# Substitutions in a minibinder against NrdR

The target was the transcriptional repressor NrdR from Opitutus terrae.

Target sequence: MRCPKCTSIEDKVIDSRISKEGSTIRRRRECLECGYRFSTTESLVRDGIVVIKRDGRREEFSRDKLLHAVRAACHKRPVDVEQITMLIEDVIDMLEAHYDSEIPSAAIGDAVMQRLRSMDQVAYVRFASVYKEFRDVSEFMQEISALGKKEK

Starting binder sequence: GKEKLLKEFEKFEKQLEEEMDKKIKENPDEFMKKVYKKIKKILKKVKDRIKEDPESVIDLIEELMDEYQGEKFMQLFFKYLLAFIMNMKKKAQ

The two are predicted to dock like this:
Amino acid sequence: MRCPKCTSIEDKVIDSRISKEGSTIRRRRECLECGYRFSTTESLVRDGIVVIKRDGRREEFSRDKLLHAVRAACHKRPVDVEQITMLIEDVIDMLEAHYDSEIPSAAIGDAVMQRLRSMDQVAYVRFASVYKEFRDVSEFMQEISALGKKEK
Amino acid sequence: GKEKLLKEFEKFEKQLEEEMDKKIKENPDEFMKKVYKKIKKILKKVKDRIKEDPESVIDLIEELMDEYQGEKFMQLFFKYLLAFIMNMKKKAQ
């Protein structure tokens, strides 16, 4: 791996840790040229998985893109990296159980939102705001009225 | 910017308050009156924050979501309010 300090590609692995679910390996590396220590992560490459966007476009599934989106939603929230990683792996496991090689982007969004809702309400709303357009006050009034009837 | 966000929020606030007042007039419900009162107080708080420091308005809403933890009606309101604010900030750029 290219050293971020001196650009040498000669390094050695000095520690390896496997995630709780076994899907990610974190490695501590030391540059053989300058001794600088840095960390890398690696995961299984999942070939042939395609995301079908709302407009019909096809995009390769990216675990890193999903991780970035969830981390952004959890910014400044009391949610640690392990919780985010577990959520991502759980979402991927669920999607692979229900889909072969083509996954609708809506299904990915729904799976994330469902799990965020029980983890952190603010992170849930932040993530959901990307997928749900605010339409109008009427929609809110319908939902709050329906909640009022059920809670009686 | 700031002026555009404030105008859109005031429009949203007015529309929401009119609908809430209409619902209470049509079907008086003491519990829902209290919920709508809380919503009106929050709307004013957010509007004042937009005027004073629009960059922190999302932080304020998130603090309020934590403060009203467990209040289902208020959490539903915060869901819609936060989605509205995020959408309007996107358009104001």
């Amino acid at each position: 791996m290219r050293c971020p300090k001196c650009t040498s590609i000669e390094d050695k692995v000095i520690d390896s840790r496997i995630s709780k679910e076994g899907s990610t390996i974190r490695r501590r590396r030391e540059c053989l040229e300058c001794g600088y220590r840095f960390s890398t992560t690696e995961s299984l490459v999942r070939d042939g998985i395609v995301v079908i966007k709302r407009d019909g476009r096809r995009e390769e599934f990216s675990r890193d893109k999903l991780l970035h989106a969830v981390r952004a939603a959890c910014h400044k929230r009391p949610v640690d990296v392990e919780q985010i990683t577990m959520l991502i792996e759980d979402v991927i496991d669920m999607l692979e159980a229900h889909y072969d090689s083509e996954i609708p982007s809506a299904a990915i969004g729904d799976a994330v939102m469902q799990r965020l809702r029980s983890m952190d309400q603010v992170a849930y709303v932040r993530f959901a705001s990307v997928y749900k357009e605010f339409r109008d006050v009427s929609e809110f009034m319908q939902e709050i009225s329906a909640l009022g009837k059920k809670e009686k | 910017g700031k002026e555009k966000l404030l105008k859109e929020f005031e429009k949203f606030e007015k529309q929401l308050e009119e609908e809430m007042d209409k619902k209470i007039k049509e079907n008086p419900d003491e519990f829902m009156k209290k919920v709508y009162k809380k919503i009106k107080k929050i709307l004013k708080k957010v509007k004042d924050r937009i005027k004073e420091d629009p960059e922190s308005v999302i932080d304020l809403i998130e603090e309020l979501m934590d403060e009203y933890q467990g209040e289902k009606f208020m959490q539903l309101f915060f869901k819609y309010l936060l989605a509205f604010i995020m959408n309007m900030k996107k358009k104001a750029q």

All structures and outcomes were computed rather than measured, with each effect judged by comparing predicted interfaces.

## Glutamate in place of Lys51, phenylalanine in place of Tyr80

The binder's Lys51 had no steady target contact, while Tyr80 packed against the target's Glu139, Phe140 and Glu143 and hydrogen-bonded to Glu143. Against the starting design, these substitutions were predicted to give a poorer binder. No reliable pose emerged, so the effects of the charge reversal and the missing hydroxyl could not be separated.

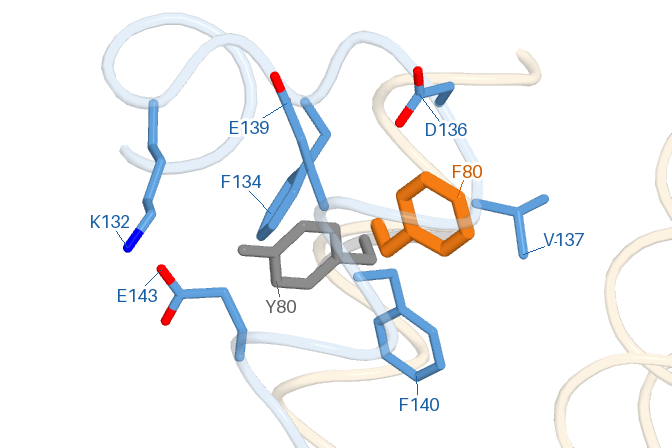
Phenylalanine in place of binder Tyr80 near target Glu139, Phe140 and Glu143, with the old side chain gray, the new one orange and target residues blue. Here and below, any dashes link polar atoms that lie close in one sampled model; the text counts only contacts that most of the models share.

## Asparagine in place of Phe73, serine in place of Leu76

In the binder's fourth helix, Phe73 lay against the target's Ile144, Leu147, Gly148 and Glu151, and Leu76 against Glu143 and Ile144. With both replaced, the binder was expected to bind less tightly. Its placement became uncertain, plausibly because smaller polar side chains covered this largely hydrophobic surface poorly.

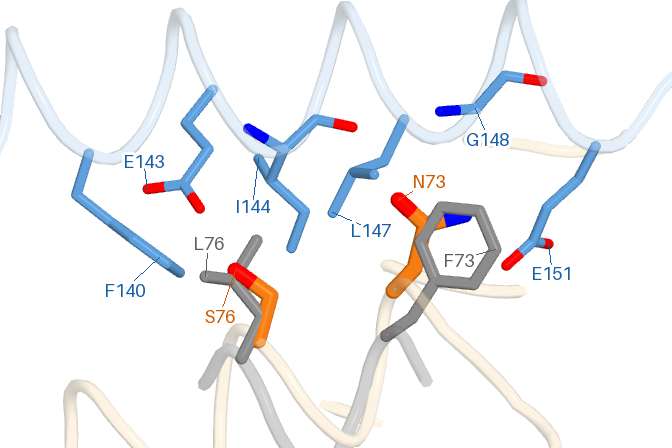
Asparagine and serine in place of binder Phe73 and Leu76, near target Ile144 and Leu147.

## Glutamate in place of Asp66, proline in place of Lys79

The binder's Asp66, in helix 3, formed a salt bridge with the target's Arg77. Lys79, in helix 4, touched target Val125 but sat near the like charge of Lys132. Relative to the starting design, the pair made a better predicted binder and became the current lead.

Glu66 kept the bridge and reached target Val122, while Pro79 packed against Val125 and Ala128. The binder's Gln69, Gln75 and Phe78 also gained contacts. Longer reach at 66 and relief of repulsion at 79 may both have helped.

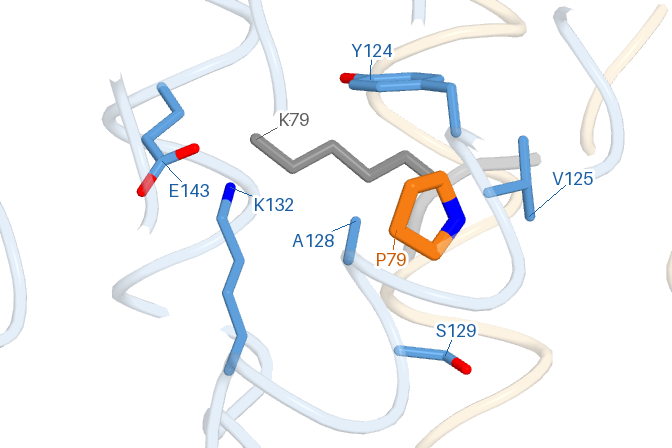
Proline in place of binder Lys79, near target Val125, Ala128 and Lys132.

## Tyrosine in place of Lys72, leucine in place of Phe78

The binder's Lys72 paired with the target's Glu151, and Phe78 rested on target Val125. Against the current lead, this variant was predicted to be a far poorer binder. It found no dependable pose. An uncharged ring may have suited the charged surroundings of 72 badly, or leucine may have left a gap at 78.

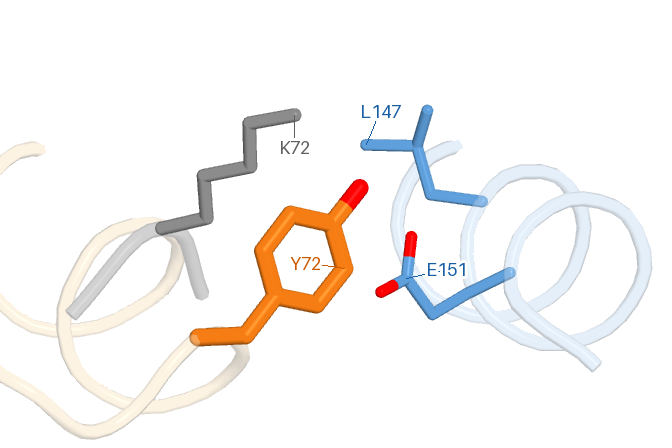
Tyrosine in place of binder Lys72, near target Leu147 and Glu151.

## Lysine in place of Tyr36, leucine in place of Phe77

Tyr36, in the binder's second helix, packed against the target's Met141, and Phe77 against target Phe140. With these substitutions, weaker binding was expected. Leu77 still touched Phe140, but Lys36 made no lasting contact, and the binder's Phe73 left target Ile144 and Leu147. Trading a ring for a charge beside Met141 was a plausible cost, though it was not isolated.

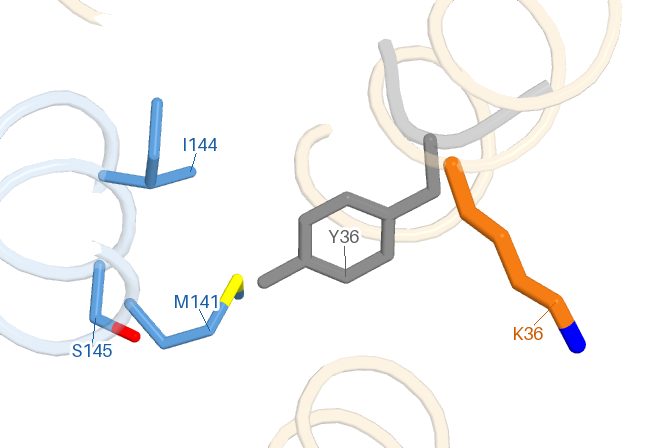
Lysine in place of binder Tyr36, near target Met141 and Ile144.

## Phenylalanine in place of Leu16, leucine in place of Phe84

Leu16, in the binder's first helix, touched the target's Val137, Phe140 and Met141, while Phe84 had no steady partner in the current lead. The variant was a roughly equivalent binder in the prediction and was not kept. Phe16 met the same residues and Leu84 reached target Phe134, suggesting some tolerance of size among hydrophobic side chains here.

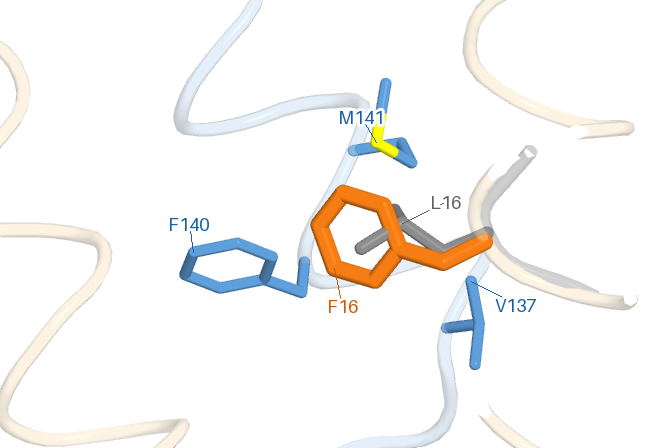
Phenylalanine in place of binder Leu16, near target Val137, Phe140 and Met141.

## Tryptophan in place of Gly70, leucine in place of Phe77

The binder's loop residue Gly70 made a backbone hydrogen bond to the target's Gln121, and Phe77 touched target Phe140. These substitutions were predicted to leave binding about unchanged, and the current lead stayed. Trp70 packed against Gln121 instead, and Leu77 retained Phe140. Leucine thus seemed tolerable at 77, pointing tentatively to Lys36 in the earlier loss.

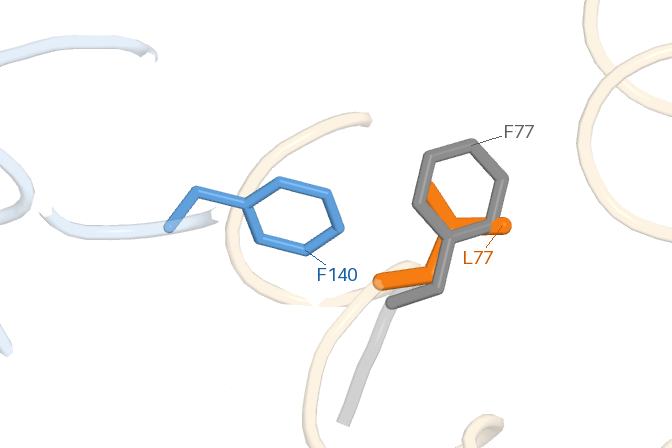
Leucine in place of binder Phe77, beside target Phe140.

## Tyrosine in place of Glu66, lysine in place of Pro79

The binder's Glu66 bridged to the target's Arg77 and touched Val122, while Pro79 sat against target Val125 and Ala128. With both changed, the binder was expected to bind less tightly than the current lead. No convincing pose formed. Tyrosine could not supply the salt bridge, and lysine probably restored the repulsion from target Lys132.

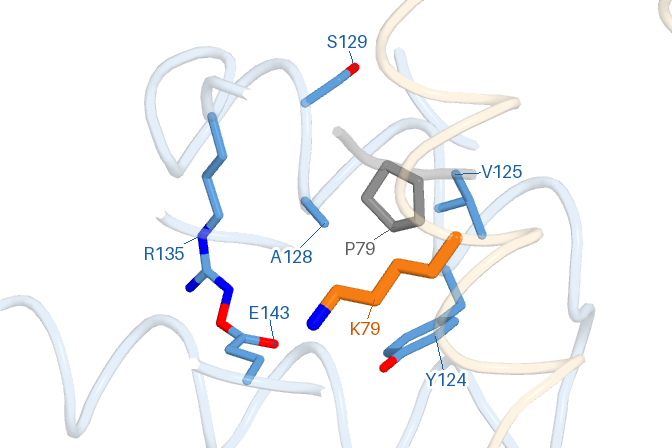
Lysine in place of binder Pro79, near target Val125 and Ala128.

## Glutamate in place of Lys72, methionine in place of Gln75

The binder's Lys72 was paired with the target's Glu151, while Gln75 touched target Arg117 and made a backbone hydrogen bond with Tyr124. Relative to the current lead, the substitutions made a far better predicted binder, and both were carried forward.

Glu72 bridged to target Lys150 and packed against Leu147. Met75 lay against target Arg117, Gln121 and Tyr124, and the binder's Phe31 and Met32 picked up Leu147. Methionine's flexible, nonpolar chain probably suited the ring and side-chain stems around it, although the new charge pairing may have contributed too.

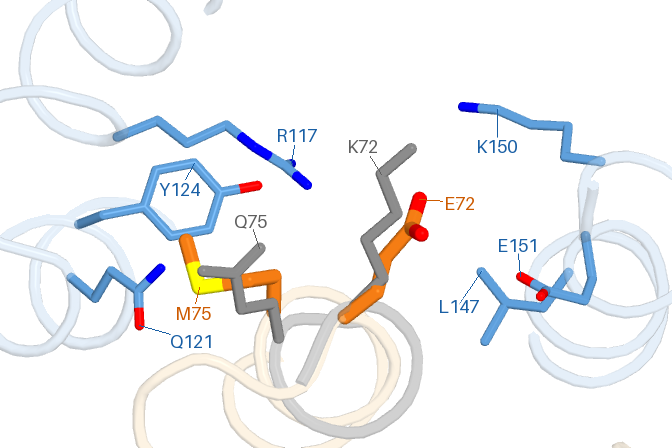
Glutamate and methionine in place of binder Lys72 and Gln75, near target Arg117, Gln121, Tyr124, Leu147 and Lys150.

## Aspartate in place of Glu19, tyrosine in place of Phe77

The binder's Glu19 packed against the target's Val137 and Met141, and Phe77 against Phe140. Against the current lead, the variant was predicted to be a much poorer binder. The shorter Asp19 kept only Met141, while Tyr77 moved to target Ile144 and Leu147, and the binder's Leu76 lost Ile144. A hydroxyl may have been hard to bury beside Phe140, compounding the lost reach at 19.

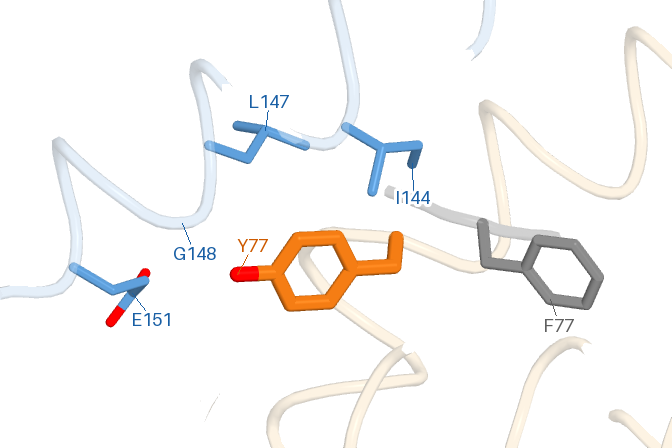
Tyrosine in place of binder Phe77 near target Ile144 and Leu147, with the old binder overlaid on the new pose.

## Leucine in place of Met20, proline in place of Ala83

The binder's Met20 touched the target's Met141, and Ala83 touched target Ser129. With these substitutions, binding was expected to be far weaker. The binder had no reliable placement. Proline lacks the backbone hydrogen that helices need and may have distorted helix 4 here, despite being accepted at 79. A cost from Leu20 could not be excluded.

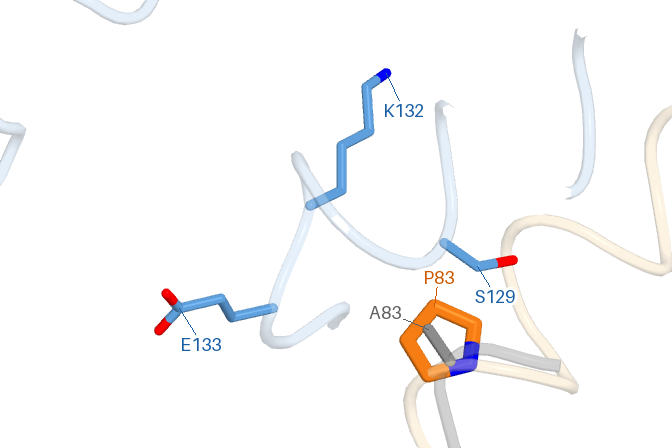
Proline in place of binder Ala83, near target Ser129 and Lys132.

## Phenylalanine in place of Tyr80, arginine in place of Met86

The binder's Tyr80 now lay against the target's Arg135 and Phe140, without its original bond to Glu143, and Met86 only grazed target Ser129. The pair made a better binder in the prediction and became the current lead.

Phe80 extended its packing to target Asp136 and Val137, and Arg86 hydrogen-bonded to Ser129. Phe80 had fared worse alongside Glu51, but here the hydroxyl had no bond left to lose, which may explain the difference. Neither substitution could take sole credit.

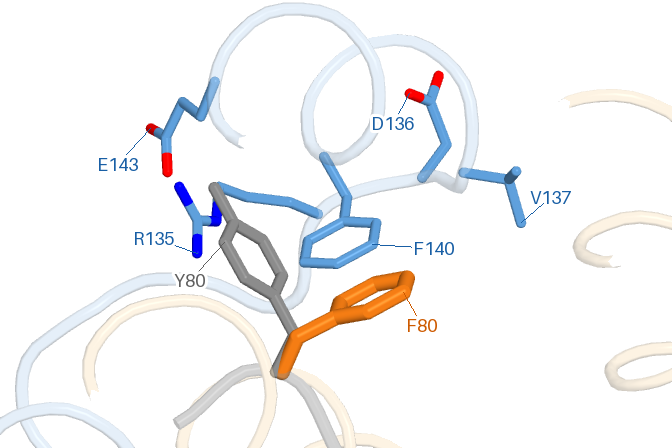
Phenylalanine in place of binder Tyr80, near target Arg135, Asp136, Val137 and Phe140.

## Aspartate in place of Glu62, alanine in place of Phe73

The binder's Glu62 formed a salt bridge with the target's Arg126, while Phe73 now only brushed target Ile144 and Leu147. Against the current lead, the variant was predicted to be a poorer binder. Asp62 kept the bridge and Ala73 remained marginal, so their own contacts explained little. The binder's Gln69, Met74 and Leu76 lost packing, hinting at an indirect effect.

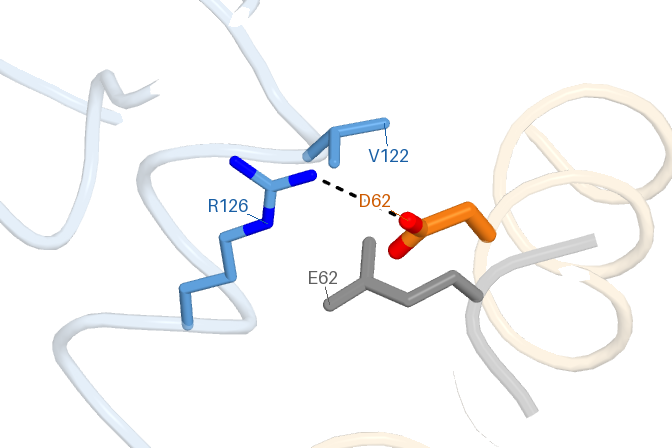
Aspartate in place of binder Glu62, near target Val122 and Arg126.

## Arginine in place of Lys37, alanine in place of Phe73

The binder's Lys37 had no consistent target contact, and Phe73 sat at the fringe of target Ile144 and Leu147. With this pair, the binder was expected to bind less tightly. Arg37 found no partner, and the binder's Gln69 and Met74 again lost contacts, as did Met32. Since both variants shared Ala73, the ring probably supported the neighbors that gripped the target.

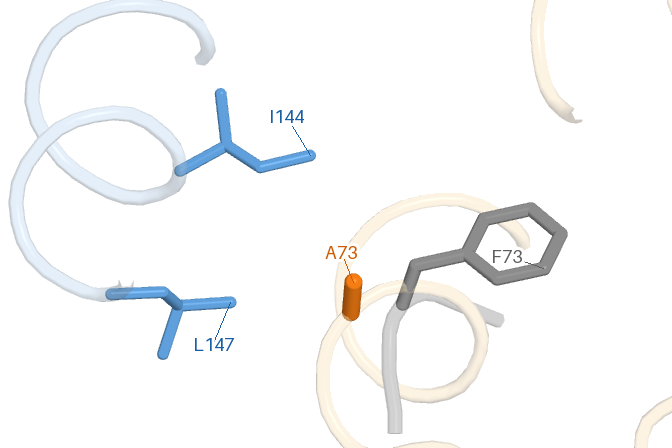
Alanine in place of binder Phe73, near target Ile144 and Leu147.

## Phenylalanine in place of Met20, histidine in place of Pro79

The binder's Met20 rested on the target's Met141, and Pro79 on Val125, Ala128 and Ser129. Relative to the current lead, these substitutions made a poorer predicted binder.

Phe20 added target Phe140 and Ile144. His79 hydrogen-bonded to the backbone of target Ala128 and Lys132 but left Val125, while the binder's Phe12, Leu16 and Phe31 lost contacts. The bulkier residues may have gained their contacts by unseating established packing.

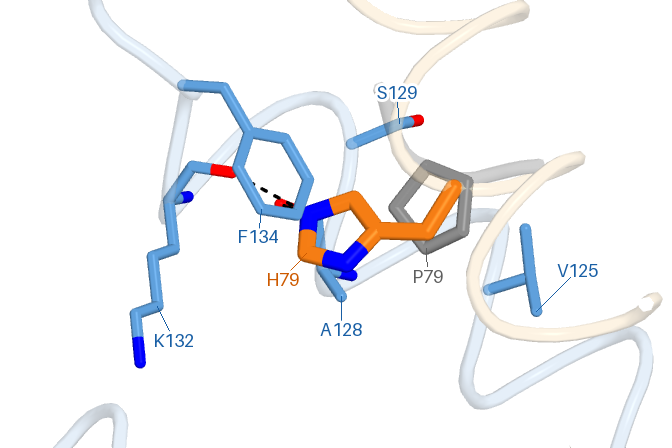
Histidine in place of binder Pro79, near target Val125, Ala128, Ser129 and Lys132.

## Lysine in place of Glu63, histidine in place of Pro79

The binder's Glu63 had no steady partner, while Pro79 nestled against the target's Val125, Ala128 and Ser129. The variant was predicted to be a far poorer binder than the current lead. The pose shifted, with His79 packing against target Ser129 and Val130 and bonding to the backbone of Ser129 and Lys132. Histidine again left Val125, suggesting a poor fit. Lys63 made no stable contact, so any part it played was unexplained.

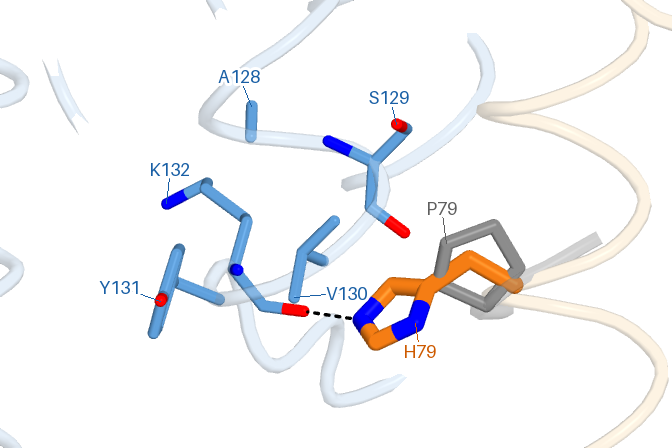
Histidine in place of binder Pro79 near target Ser129, Val130 and Lys132, with the old binder overlaid on the new pose.

## Serine in place of Gln15, isoleucine in place of Tyr36

The binder's Gln15 packed against the target's Val137, and Tyr36 against Met141. With these shorter side chains, much weaker binding was expected. Ser15 scarcely reached Val137, Ile36 lost steady contact, and the binder's Leu16 and Glu19 also came off Met141. Since neither lysine nor isoleucine had held that contact, position 36 probably needed the ring's reach and breadth.

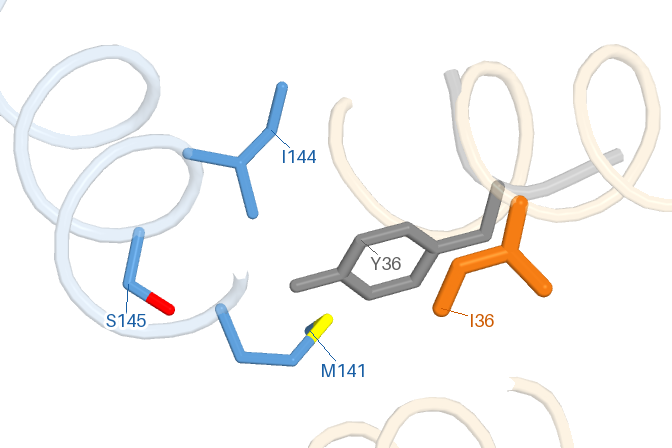
Isoleucine in place of binder Tyr36, near target Met141 and Ile144.

## The final design and what the predictions favored

The best design carried Glu66, Glu72, Met75, Pro79, Phe80 and Arg86. It had a confidently modelled interface and was predicted to bind far better than the start.

Final binder sequence: GKEKLLKEFEKFEKQLEEEMDKKIKENPDEFMKKVYKKIKKILKKVKDRIKEDPESVIDLIEELMEEYQGEEFMMLFFPFLLAFIRNMKKKAQ

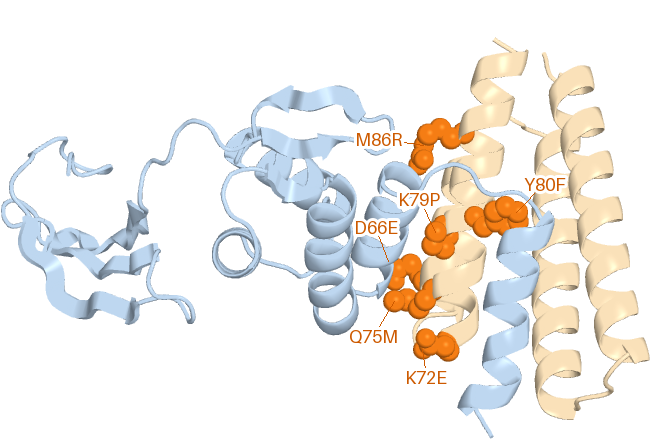
The final complex, with the target pale blue, the binder pale orange and side chains differing from the start as orange spheres.

The predictions favored broad hydrophobic cover of the target helix bearing Val137, Phe140, Met141, Ile144 and Leu147. The binder supplied it through Leu16, Met20, Phe31, Met32, Tyr36, Leu76, Phe77 and Phe80, helped by the long side chains of Gln15 and Glu19. Phe73 appeared to need its bulk despite little direct contact. On the target helix spanning Arg117 to Ser129, the favored choices were flexible nonpolar Met75, aromatic Phe78, compact Pro79 and a hydrogen-bonding Arg86.

Acidic binder residues suited the target's arginines. Glu62 paired with Arg126, Glu66 with Arg77, and Glu72, in the final model, with Arg117, although it remained near the like charge of target Glu151.

Because substitutions came in pairs, the cautions for the binder were inferences. The predictions argued against shrinking 15, 19 or 73, losing the ring at 36, and putting small polar residues at 76. They also disfavored tyrosine at 66, 72 or 77, lysine or histidine at 79, and proline at 83.